Client: What is the target, and where does the binder sit?

Consultant: It is a DUF3658 domain-containing protein from Variovorax. The site is mostly helical, with adjoining loops and one strand residue. All structures and outcomes here are computed predictions, untested by experiment.

Client: The target sequence is: MPRRCKVFGRIWPEADVHPGHASWGFRTMTDNDTFDTELSPAEREQVARLPESDLALIDAALLSQVTGQWRKVARVVGMAMLSMPDHTEDVPDAFFARRVALLVESGRLESQGDLRRMRFSEVRWRSA

The starting nanobody is: EVQLVESGGGLVQAGGSLRLSCVASGINFSDSAMAWYRQPPGNERDWVATIVREEELYADSVKGRFTVSRDNAKNTLYLQMNSLEPEDTATYYCWDFHNKIWGQGTLVTVSS

The two are predicted to dock like this:
């Protein structure tokens, strides 16, 4: 069952998804069909309404799970969603994955692999 | 045992300033990602600010007024709150992302 997290101050049921678990059902496809960063039209509308403070909270949760060692993006995303103290179902894991890609693009993180595929990419803090 | 203890709350007039502290024990503070949350009376907890490595992240409602910082030698997280408003009235909590624990909270009351 796909679960969204409701960011900041909203009801967020405890997620039943473990880090690196990709069985949310929204990506029951072959590797050549869709990417983990793809959002449905409804999901795009939902995330487009997120205020800047919610984006900052999502980024903070993602950054809290990154280390100086390479870590799978799927683990970073899953653990970030679980680390949110007020759990909700409003924000899909695909959006968290897109925020990881943006953090890499902005120069905050290093990456290797295909960031569009969470289980086939890794991130770490950029070396000083 | 990991523990977080907030302090520095109290009654302050609108426009005033207050500095909160969160002392951590049983964790490696230099590697920690830490946050401040607040719970206004009768409401859910709201995220306030996060510090992770050299990055500081703020909720829109506190940008420019609040500053998060830490002293790794003292295992202490700080929240400097300036230009306080009555809507800042809340119990303030620190949160450790790694150990997933809360402190006990410290009450801040801002009166007009």
């Amino acid at each position: 069952m796909p679960r969204r997290c409701k960011v900041f101050g909203r009801i967020w049921p405890e997620a039943d998804v473990h880090p690196g678990h990709a069985s949310w059902g929204f990506r029951t496809m072959t590797d050549n069909d869709t990417f983990d960063t793809e959002l449905s039209p409804a999901e795009r509308e939902q995330v487009a309404r997120l205020p800047e403070s919610d984006l900052a909270l999502i980024d903070a949760a993602l950054l809290s799970q990154v280390t100086g060692q390479w870590r799978k993006v799927a683990r970073v995303v899953g653990m970030a969603m679980l680390s949110m103290p007020d759990h909700t179902e409003d924000v899909p894991d695909a959006f968290f994955a897109r925020r990881v890609a943006l953090l890499v693009e902005s120069g905050r993180l290093e990456s290797q692999g295909d960031l569009r595929r969470m289980r086939f990419s890794e991130v770490r803090w950029r070396s000083a | 045992e990991v523990q977080l203890v907030e302090s520095g709350g109290g009654l302050v007039q609108a426009g005033g300033s207050l500095r909160l502290s969160c002392v951590a024990s049983g964790i490696n503070f230099s590697d920690s990602a830490m946050a401040w949350y607040r719970q206004p009376p009768g409401n859910e907890r709201d995220w306030v600010a996060t510090i992770v490595r050299e990055e500081e992240l703020y909720a829109d409602s506190v940008k420019g007024r609040f500053t998060v910082s830490r002293d790794n030698a003292k295992n202490t997280l700080y929240l400097q709150m300036n230009s306080l408003e009555p809507e800042d009235t809340a119990t303030y909590y620190c949160w450790d992302f790694h150990n997933k624990i809360w402190g006990q909270g410290t009450l801040v009351t801002v009166s007009s």

Consultant: Numbering runs sequentially along each chain, without an antibody scheme. Each design mutates the best nanobody so far, called the parent.

Client: What does R53Y do? The nanobody's R53, in CDR2, rests against target W125.

Consultant: Predicted affinity decreases sharply, and no reliable pose emerges. Arginine's flexible chain and flat, charged tip may suit the tryptophan face better than a rigid ring does.

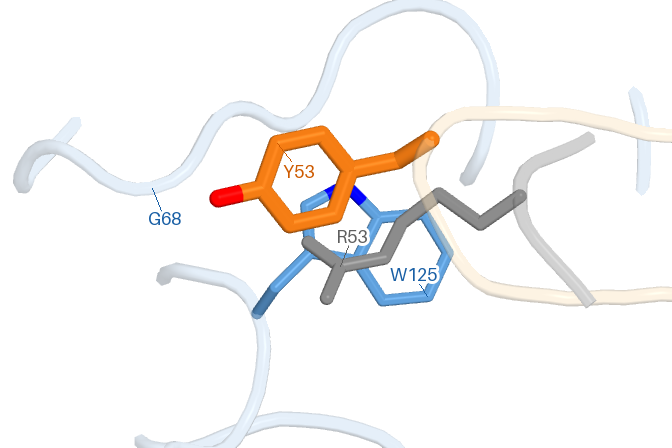
R53Y near target G68 and W125, with old side chains gray, new ones orange and target residues blue. Throughout, dashed lines are the polar contacts of just the one model drawn; the description keeps to bonds found in a majority of the models.

Client: And R53F with L57F? Besides R53 on target W125, this changes CDR2's L57, which touches target A60.

Consultant: Predicted binding is weaker, and the pose is uncertain. Another ring at 53 may be the problem, though L57F could contribute.

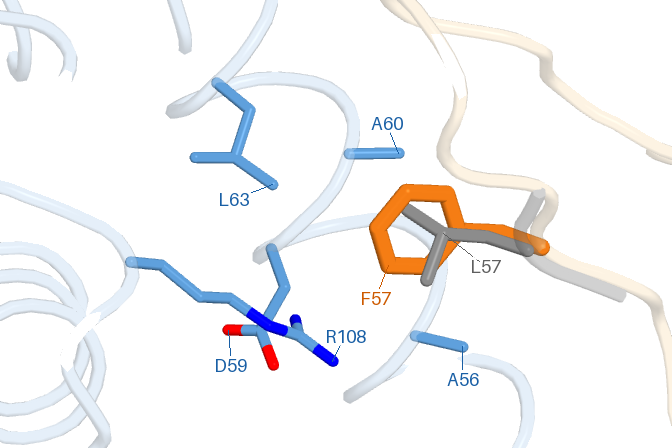
L57F with target A56, D59, A60, L63 and R108.

Client: What about L57H, F97Y and K100R? L57 meets target A60. In CDR3, F97 lies on target A61 and S64, while K100 grazes target L82 and S83.

Consultant: Predicted affinity increases, making this the parent. H57 keeps target A60, Y97 adds S83 to the old contacts, and R100 settles against L82. Fuller CDR3 packing may help, but no single mutation can take the credit.

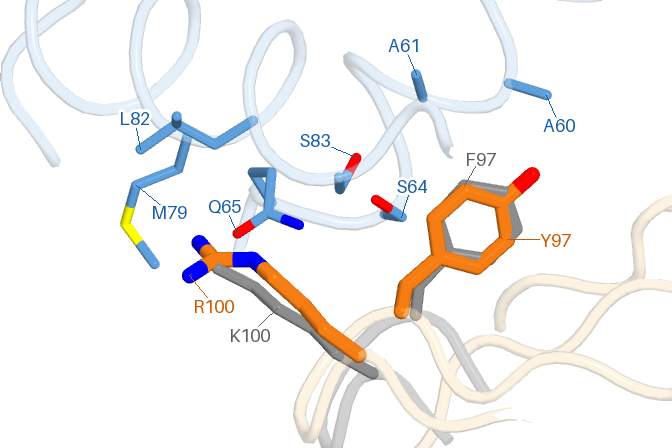
F97Y and K100R with target A61, S64, L82 and S83.

Client: How do E55D and Y97Q fare? CDR2's E55 forms a salt bridge with target R108, and Y97 covers target A61, S64 and S83.

Consultant: The design scores far below the parent, with no dependable pose. Aspartate shortens the acid's reach and glutamine gives up the ring's broad surface; either could matter.

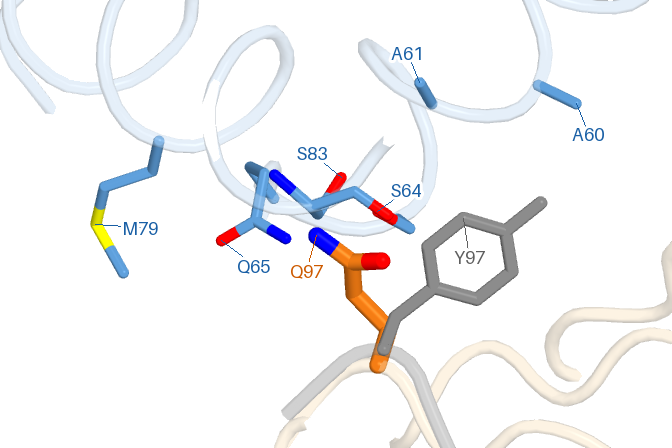
Y97Q overlaid on the parent's pose, near target A61, S64 and S83.

Client: And T50S with Y97R? T50, in CDR2, touches target A60, beside Y97's patch.

Consultant: Predicted affinity is much lower, and the placement is unclear. Serine removes a methyl group and arginine brings charge to small, neutral target residues, so both may loosen the fit.

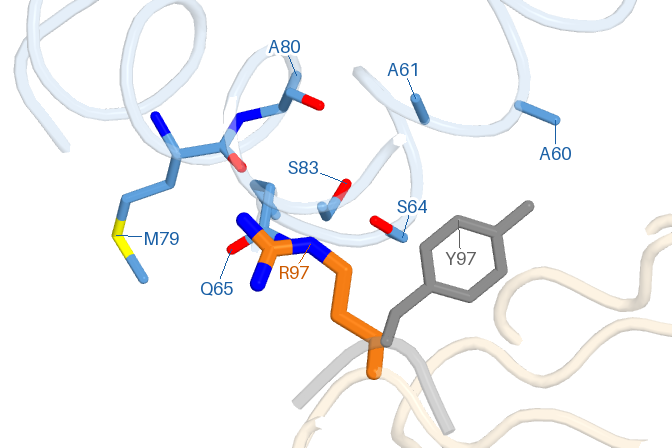
Y97R overlaid on the parent's pose, near target A61, S64 and S83.

Client: What happens with A33Y, T50I and R100N? CDR1's A33 meets target S64, T50 meets target A60, and R100 meets target L82.

Consultant: Predicted binding is weaker, and the nanobody docks differently. Y33 lies on target E52, S53 and A56, I50 on target L57, and N100 on target R108. Extra bulk at 33 or 50 may not fit the original arrangement.

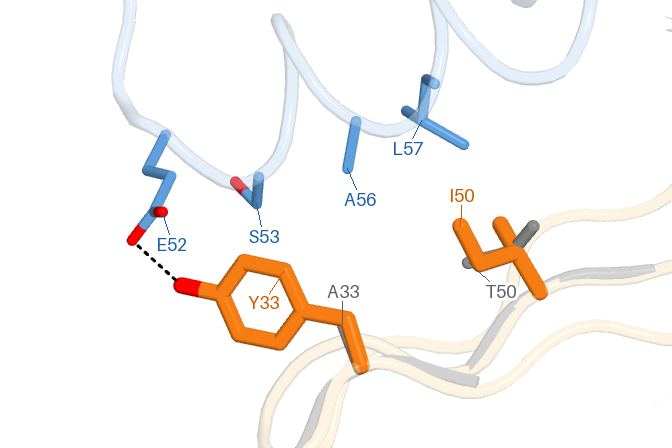
A33Y and T50I with target E52, S53, A56 and L57, the old binder overlaid on the new pose.

Client: What about Y97W alone, replacing the ring on target A61, S64 and S83?

Consultant: Predicted affinity falls steeply. W97 keeps those partners and adds target L57 and M84, but the nanobody's H57 loses target A60. The larger ring probably shifts the binder, gaining contact locally at a cost elsewhere.

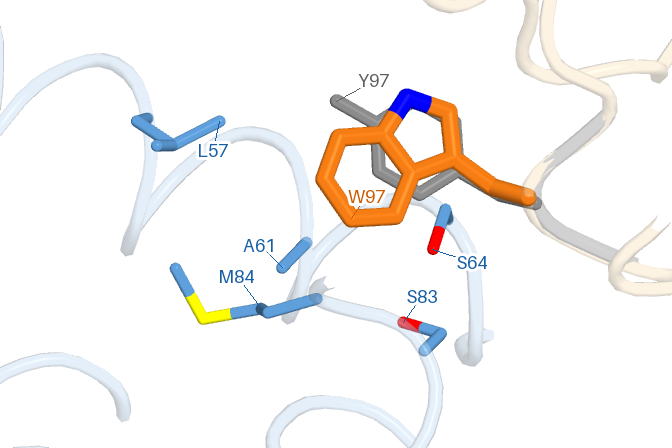
Y97W with target L57, A61, S64, S83 and M84, the old binder overlaid on the new pose.

Client: And E55N with Y58D? E55 pairs with target R108, and CDR2's Y58 only brushes target A56.

Consultant: This scores above the parent and replaces it. N55 only skims target R108 and W125, and D58 stays marginal. Elsewhere, the nanobody's V52 gains target S64, and its D60 hydrogen-bonds to the backbone of target S53. The salt bridge appears dispensable, perhaps because the loop seats better without it.

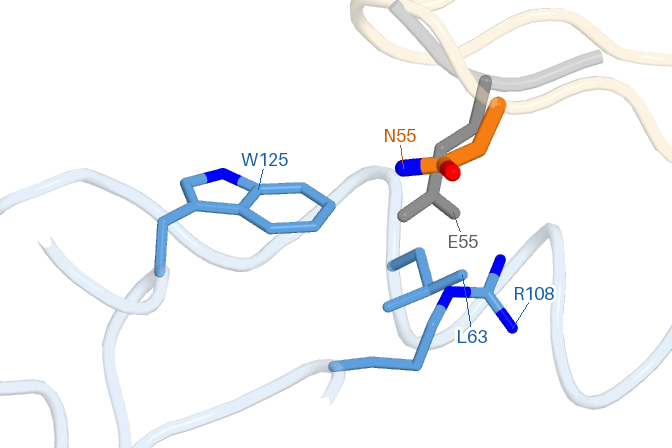
E55N with target L63, R108 and W125.

Client: What do A33E and A59F do? A33 sits against target S64, and CDR2's A59 has slight contact with target S53.

Consultant: Predicted binding is far weaker, with no convincing pose. As with tyrosine earlier, position 33 may lack room, although F59 could also be responsible.

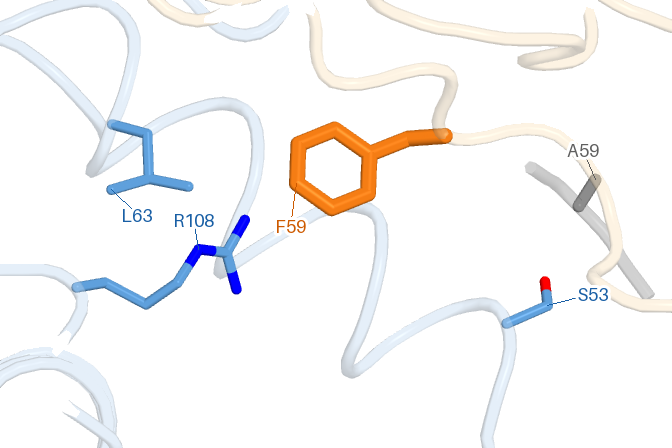
A59F overlaid on the parent's pose, with target S53, L63 and R108.

Client: And A59Y with Y97V? A59 grazes target S53, and Y97 spans target A61, S64 and S83.

Consultant: Predicted affinity decreases greatly, and the pose is unresolved. Valine probably covers too little of that patch, and tyrosine may be too large at 59.

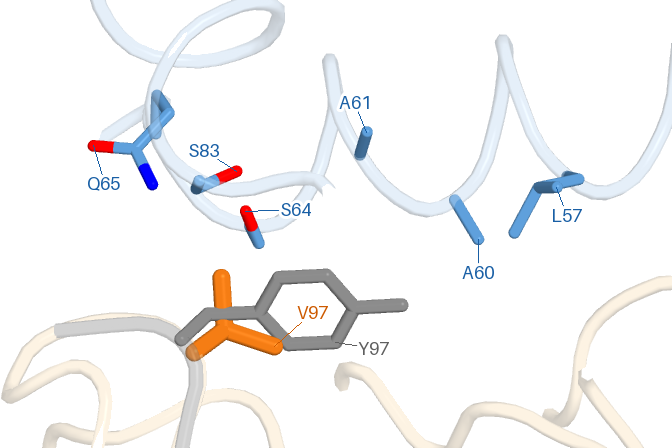
Y97V overlaid on the parent's pose, near target A61, S64 and S83.

Client: How about V52E and D58M? CDR2's V52 nestles against target L63, S64 and W125, while D58 hardly reaches target A56.

Consultant: It scores well below the parent. E52 touches target A60 and L63 and forms a salt bridge with R108, but leaves W125. M58 finds no lasting partner. The nanobody's R100 gains target S83, while its H57 loses target A60 and its D60 loses target S53. The new ion pair seemingly cannot repay those losses.

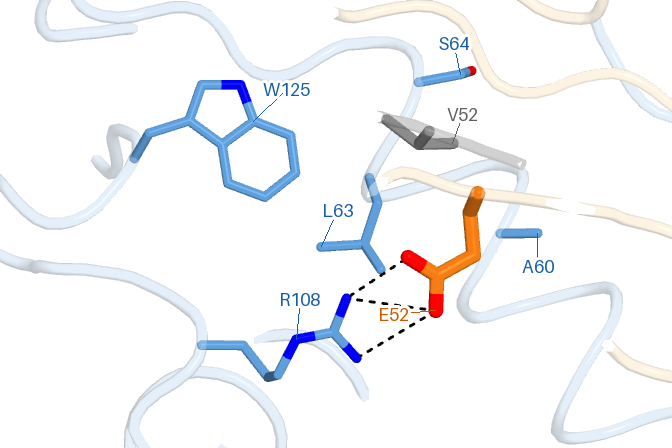
V52E with target A60, L63, S64, R108 and W125.

Client: And R53V, N55I and R100H? R53 leans on target W125, N55 skims target R108 and W125, and R100 touches target L82.

Consultant: Predicted affinity is far lower, without a trustworthy pose. Both long arginines give way to shorter residues, which may not reach their partners; the effect of I55 cannot be separated.

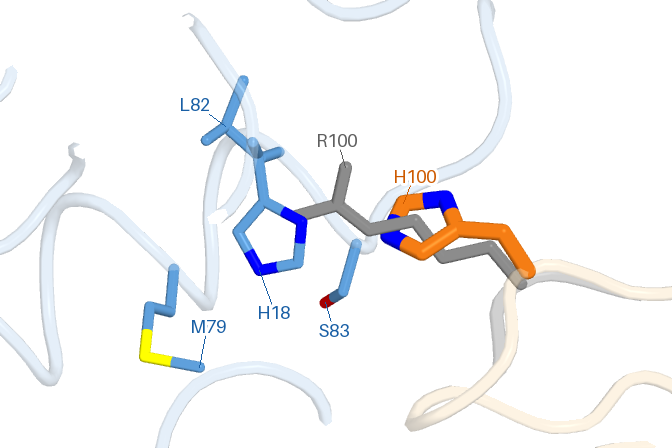
R100H overlaid on the parent's pose, near target H18, M79, L82 and S83.

Client: What about T50H with V52S? T50 contacts target A60, and V52 contacts target L63, S64 and W125.

Consultant: Predicted binding becomes much weaker, and no clear pose forms. Histidine may crowd the helix, while serine offers little to the hydrophobic leucine and tryptophan.

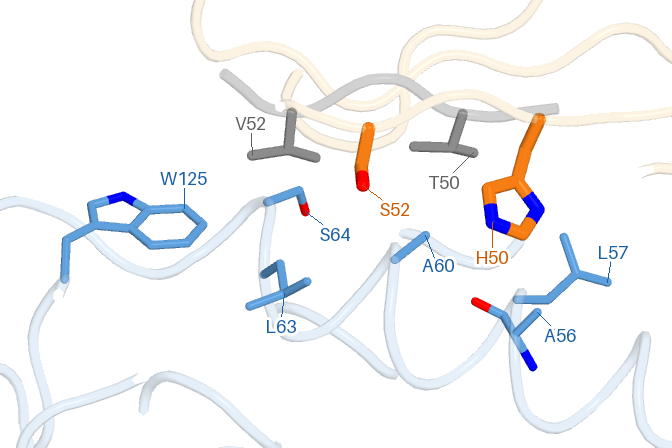
V52S and T50H with target A60, L63, S64 and W125.

Client: And H57L with A59H? H57 touches target A60 and hydrogen-bonds to target R108, while A59 grazes target S53.

Consultant: Predicted affinity is higher, so both carry forward. The restored leucine spreads across target A56, D59 and A60, and H59 touches and hydrogen-bonds to target S53. N55 gains target L63 and R100 gains target S83, though V52 loses target S64 and D60 loses target S53. Broader helix coverage and a polar partner for the serine are both plausible causes.

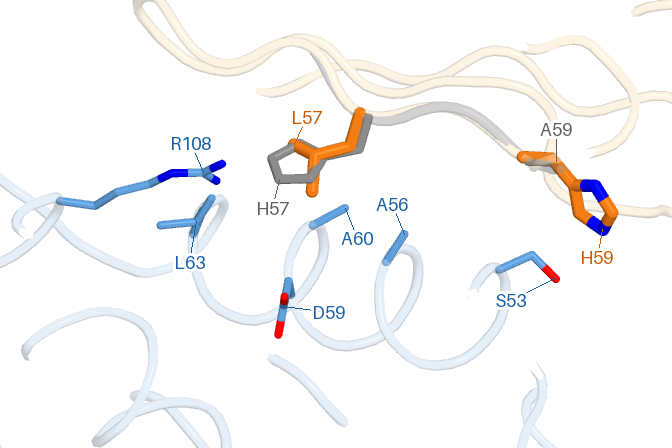
H57L and A59H with target S53, A56, D59 and A60.

Client: How do R53V, L57Y and Y97N fare? R53 rests on target W125, L57 on target A56, D59 and A60, and Y97 on target A61, S64 and S83.

Consultant: The design scores far below the parent and has no reliable placement. Three packing contacts change together, so the cause is unclear.

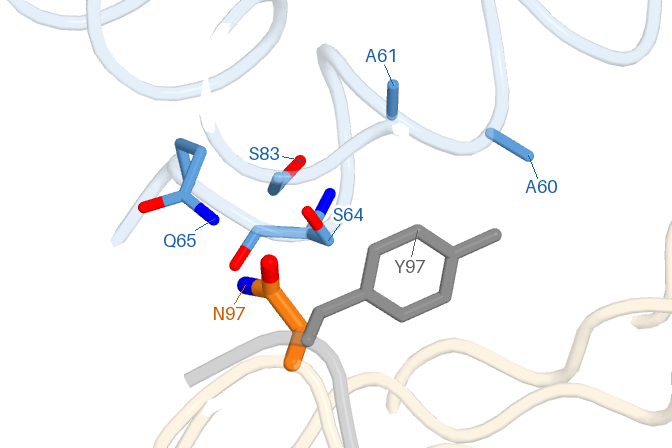
Y97N overlaid on the parent's pose, near target A61, S64 and S83.

Client: And V52Q, R53L and N55E? All three original residues touch target W125, and V52 and N55 also touch target L63.

Consultant: Predicted affinity drops heavily, leaving the pose uncertain. Glutamate at 55 was tolerated in the starting nanobody, so I suspect the changes at 52 and 53 more.

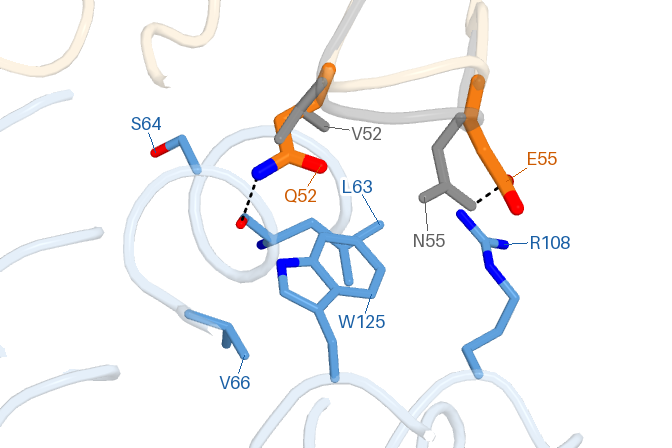
V52Q and N55E with target L63, R108 and W125.

Client: What does D58Y do alone? D58 makes only glancing contact with target A56.

Consultant: Predicted binding is stronger, and this becomes the parent. The restored tyrosine is just as peripheral, so its own contacts do not explain the gain. The nanobody's D60 regains hydrogen bonds to target S53 as H59 loses its bond, and R100 favors target L82 over S83. The effect is probably indirect, and it suggests that E55N drove the earlier paired gain.

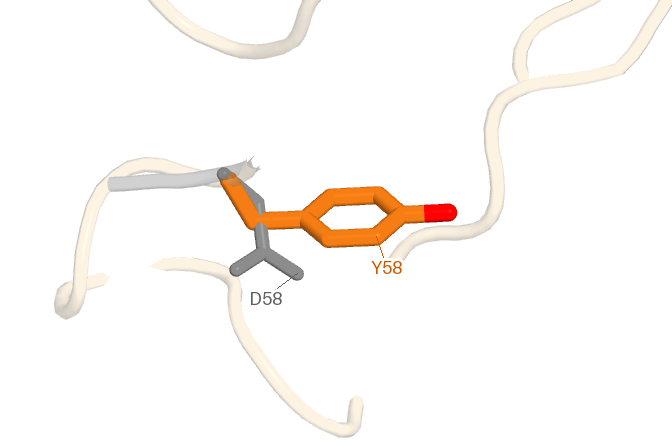
D58Y, with no target residue close enough to draw.

Client: And L57P with R100F? L57 covers target A56, D59 and A60, and R100 lies against target L82.

Consultant: Predicted affinity is much lower. P57 scarcely reaches target A60, although F100 touches target L82 and S83, and Y97 gains a backbone hydrogen bond with target Q65. Proline's lost packing and constrained backbone are likely costs, but F100 may contribute.

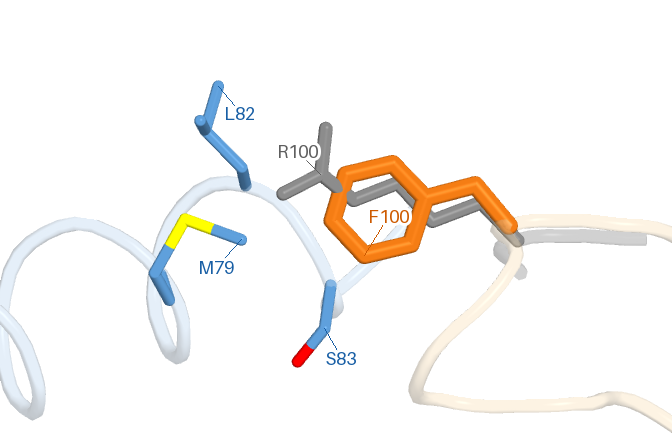
R100F with target M79, L82 and S83.

Client: What about Y58F, Y97F and R100Y? Y58 brushes target A56, Y97 covers target A61, S64 and S83, and R100 meets target L82.

Consultant: Predicted binding is far weaker, with no credible pose. The starting nanobody accommodated F97, so the ring at 100 may be more disruptive, though both lost hydroxyls could matter.

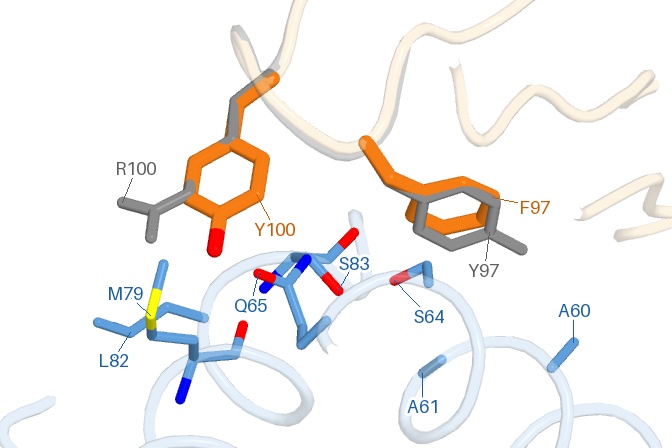
Y97F and R100Y overlaid on the parent's pose, near target A61, S64, L82 and S83.

Client: Which design is best overall?

Consultant: The parent produced by D58Y: EVQLVESGGGLVQAGGSLRLSCVASGINFSDSAMAWYRQPPGNERDWVATIVRENELYHDSVKGRFTVSRDNAKNTLYLQMNSLEPEDTATYYCWDYHNRIWGQGTLVTVSS

It differs from the start by E55N, A59H, F97Y and K100R. Its predicted affinity is much higher, and its interface is modelled with confidence.

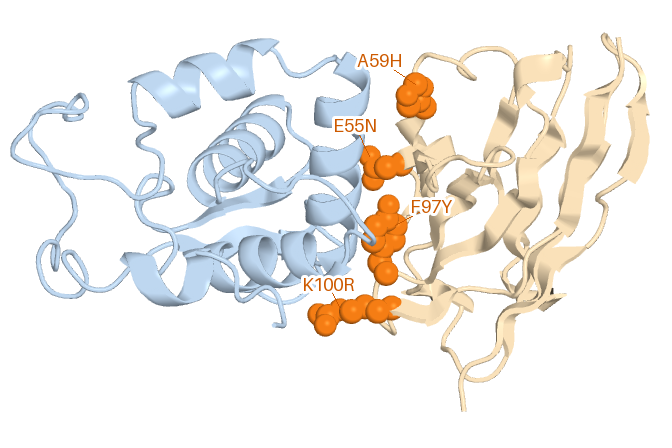
The final complex, with the target pale blue, the binder pale orange and side chains that differ from the start as orange spheres.

Client: So what does this target want from a binder?

Consultant: The predictions favor close packing along the helix carrying target A56, A60 and S64, using small A33 and T50, aliphatic L57 and a tyrosine-sized ring at 97. Around target L63 and W125, they favor hydrophobic V52, long R53 and neutral N55. Polar H59 and D60 suit target S53, supported indirectly by Y58, and R100 suits target L82.

Among the unmutated binder residues, W47 lies on target A56 and L57, while Y37, W95 and W102 surround target P85. W95 and H98 also hydrogen-bond to the backbone of target S83 and S64, respectively.

The predictions argue most directly against tyrosine at 53, tryptophan at 97 and aspartate at 58. Evidence from combined mutations also discourages bulk at 33 or 50, polar residues at 52, proline at 57, non-aromatic residues at 97 and rings at 100. A salt bridge to target R108 does not appear worth sacrificing packing for.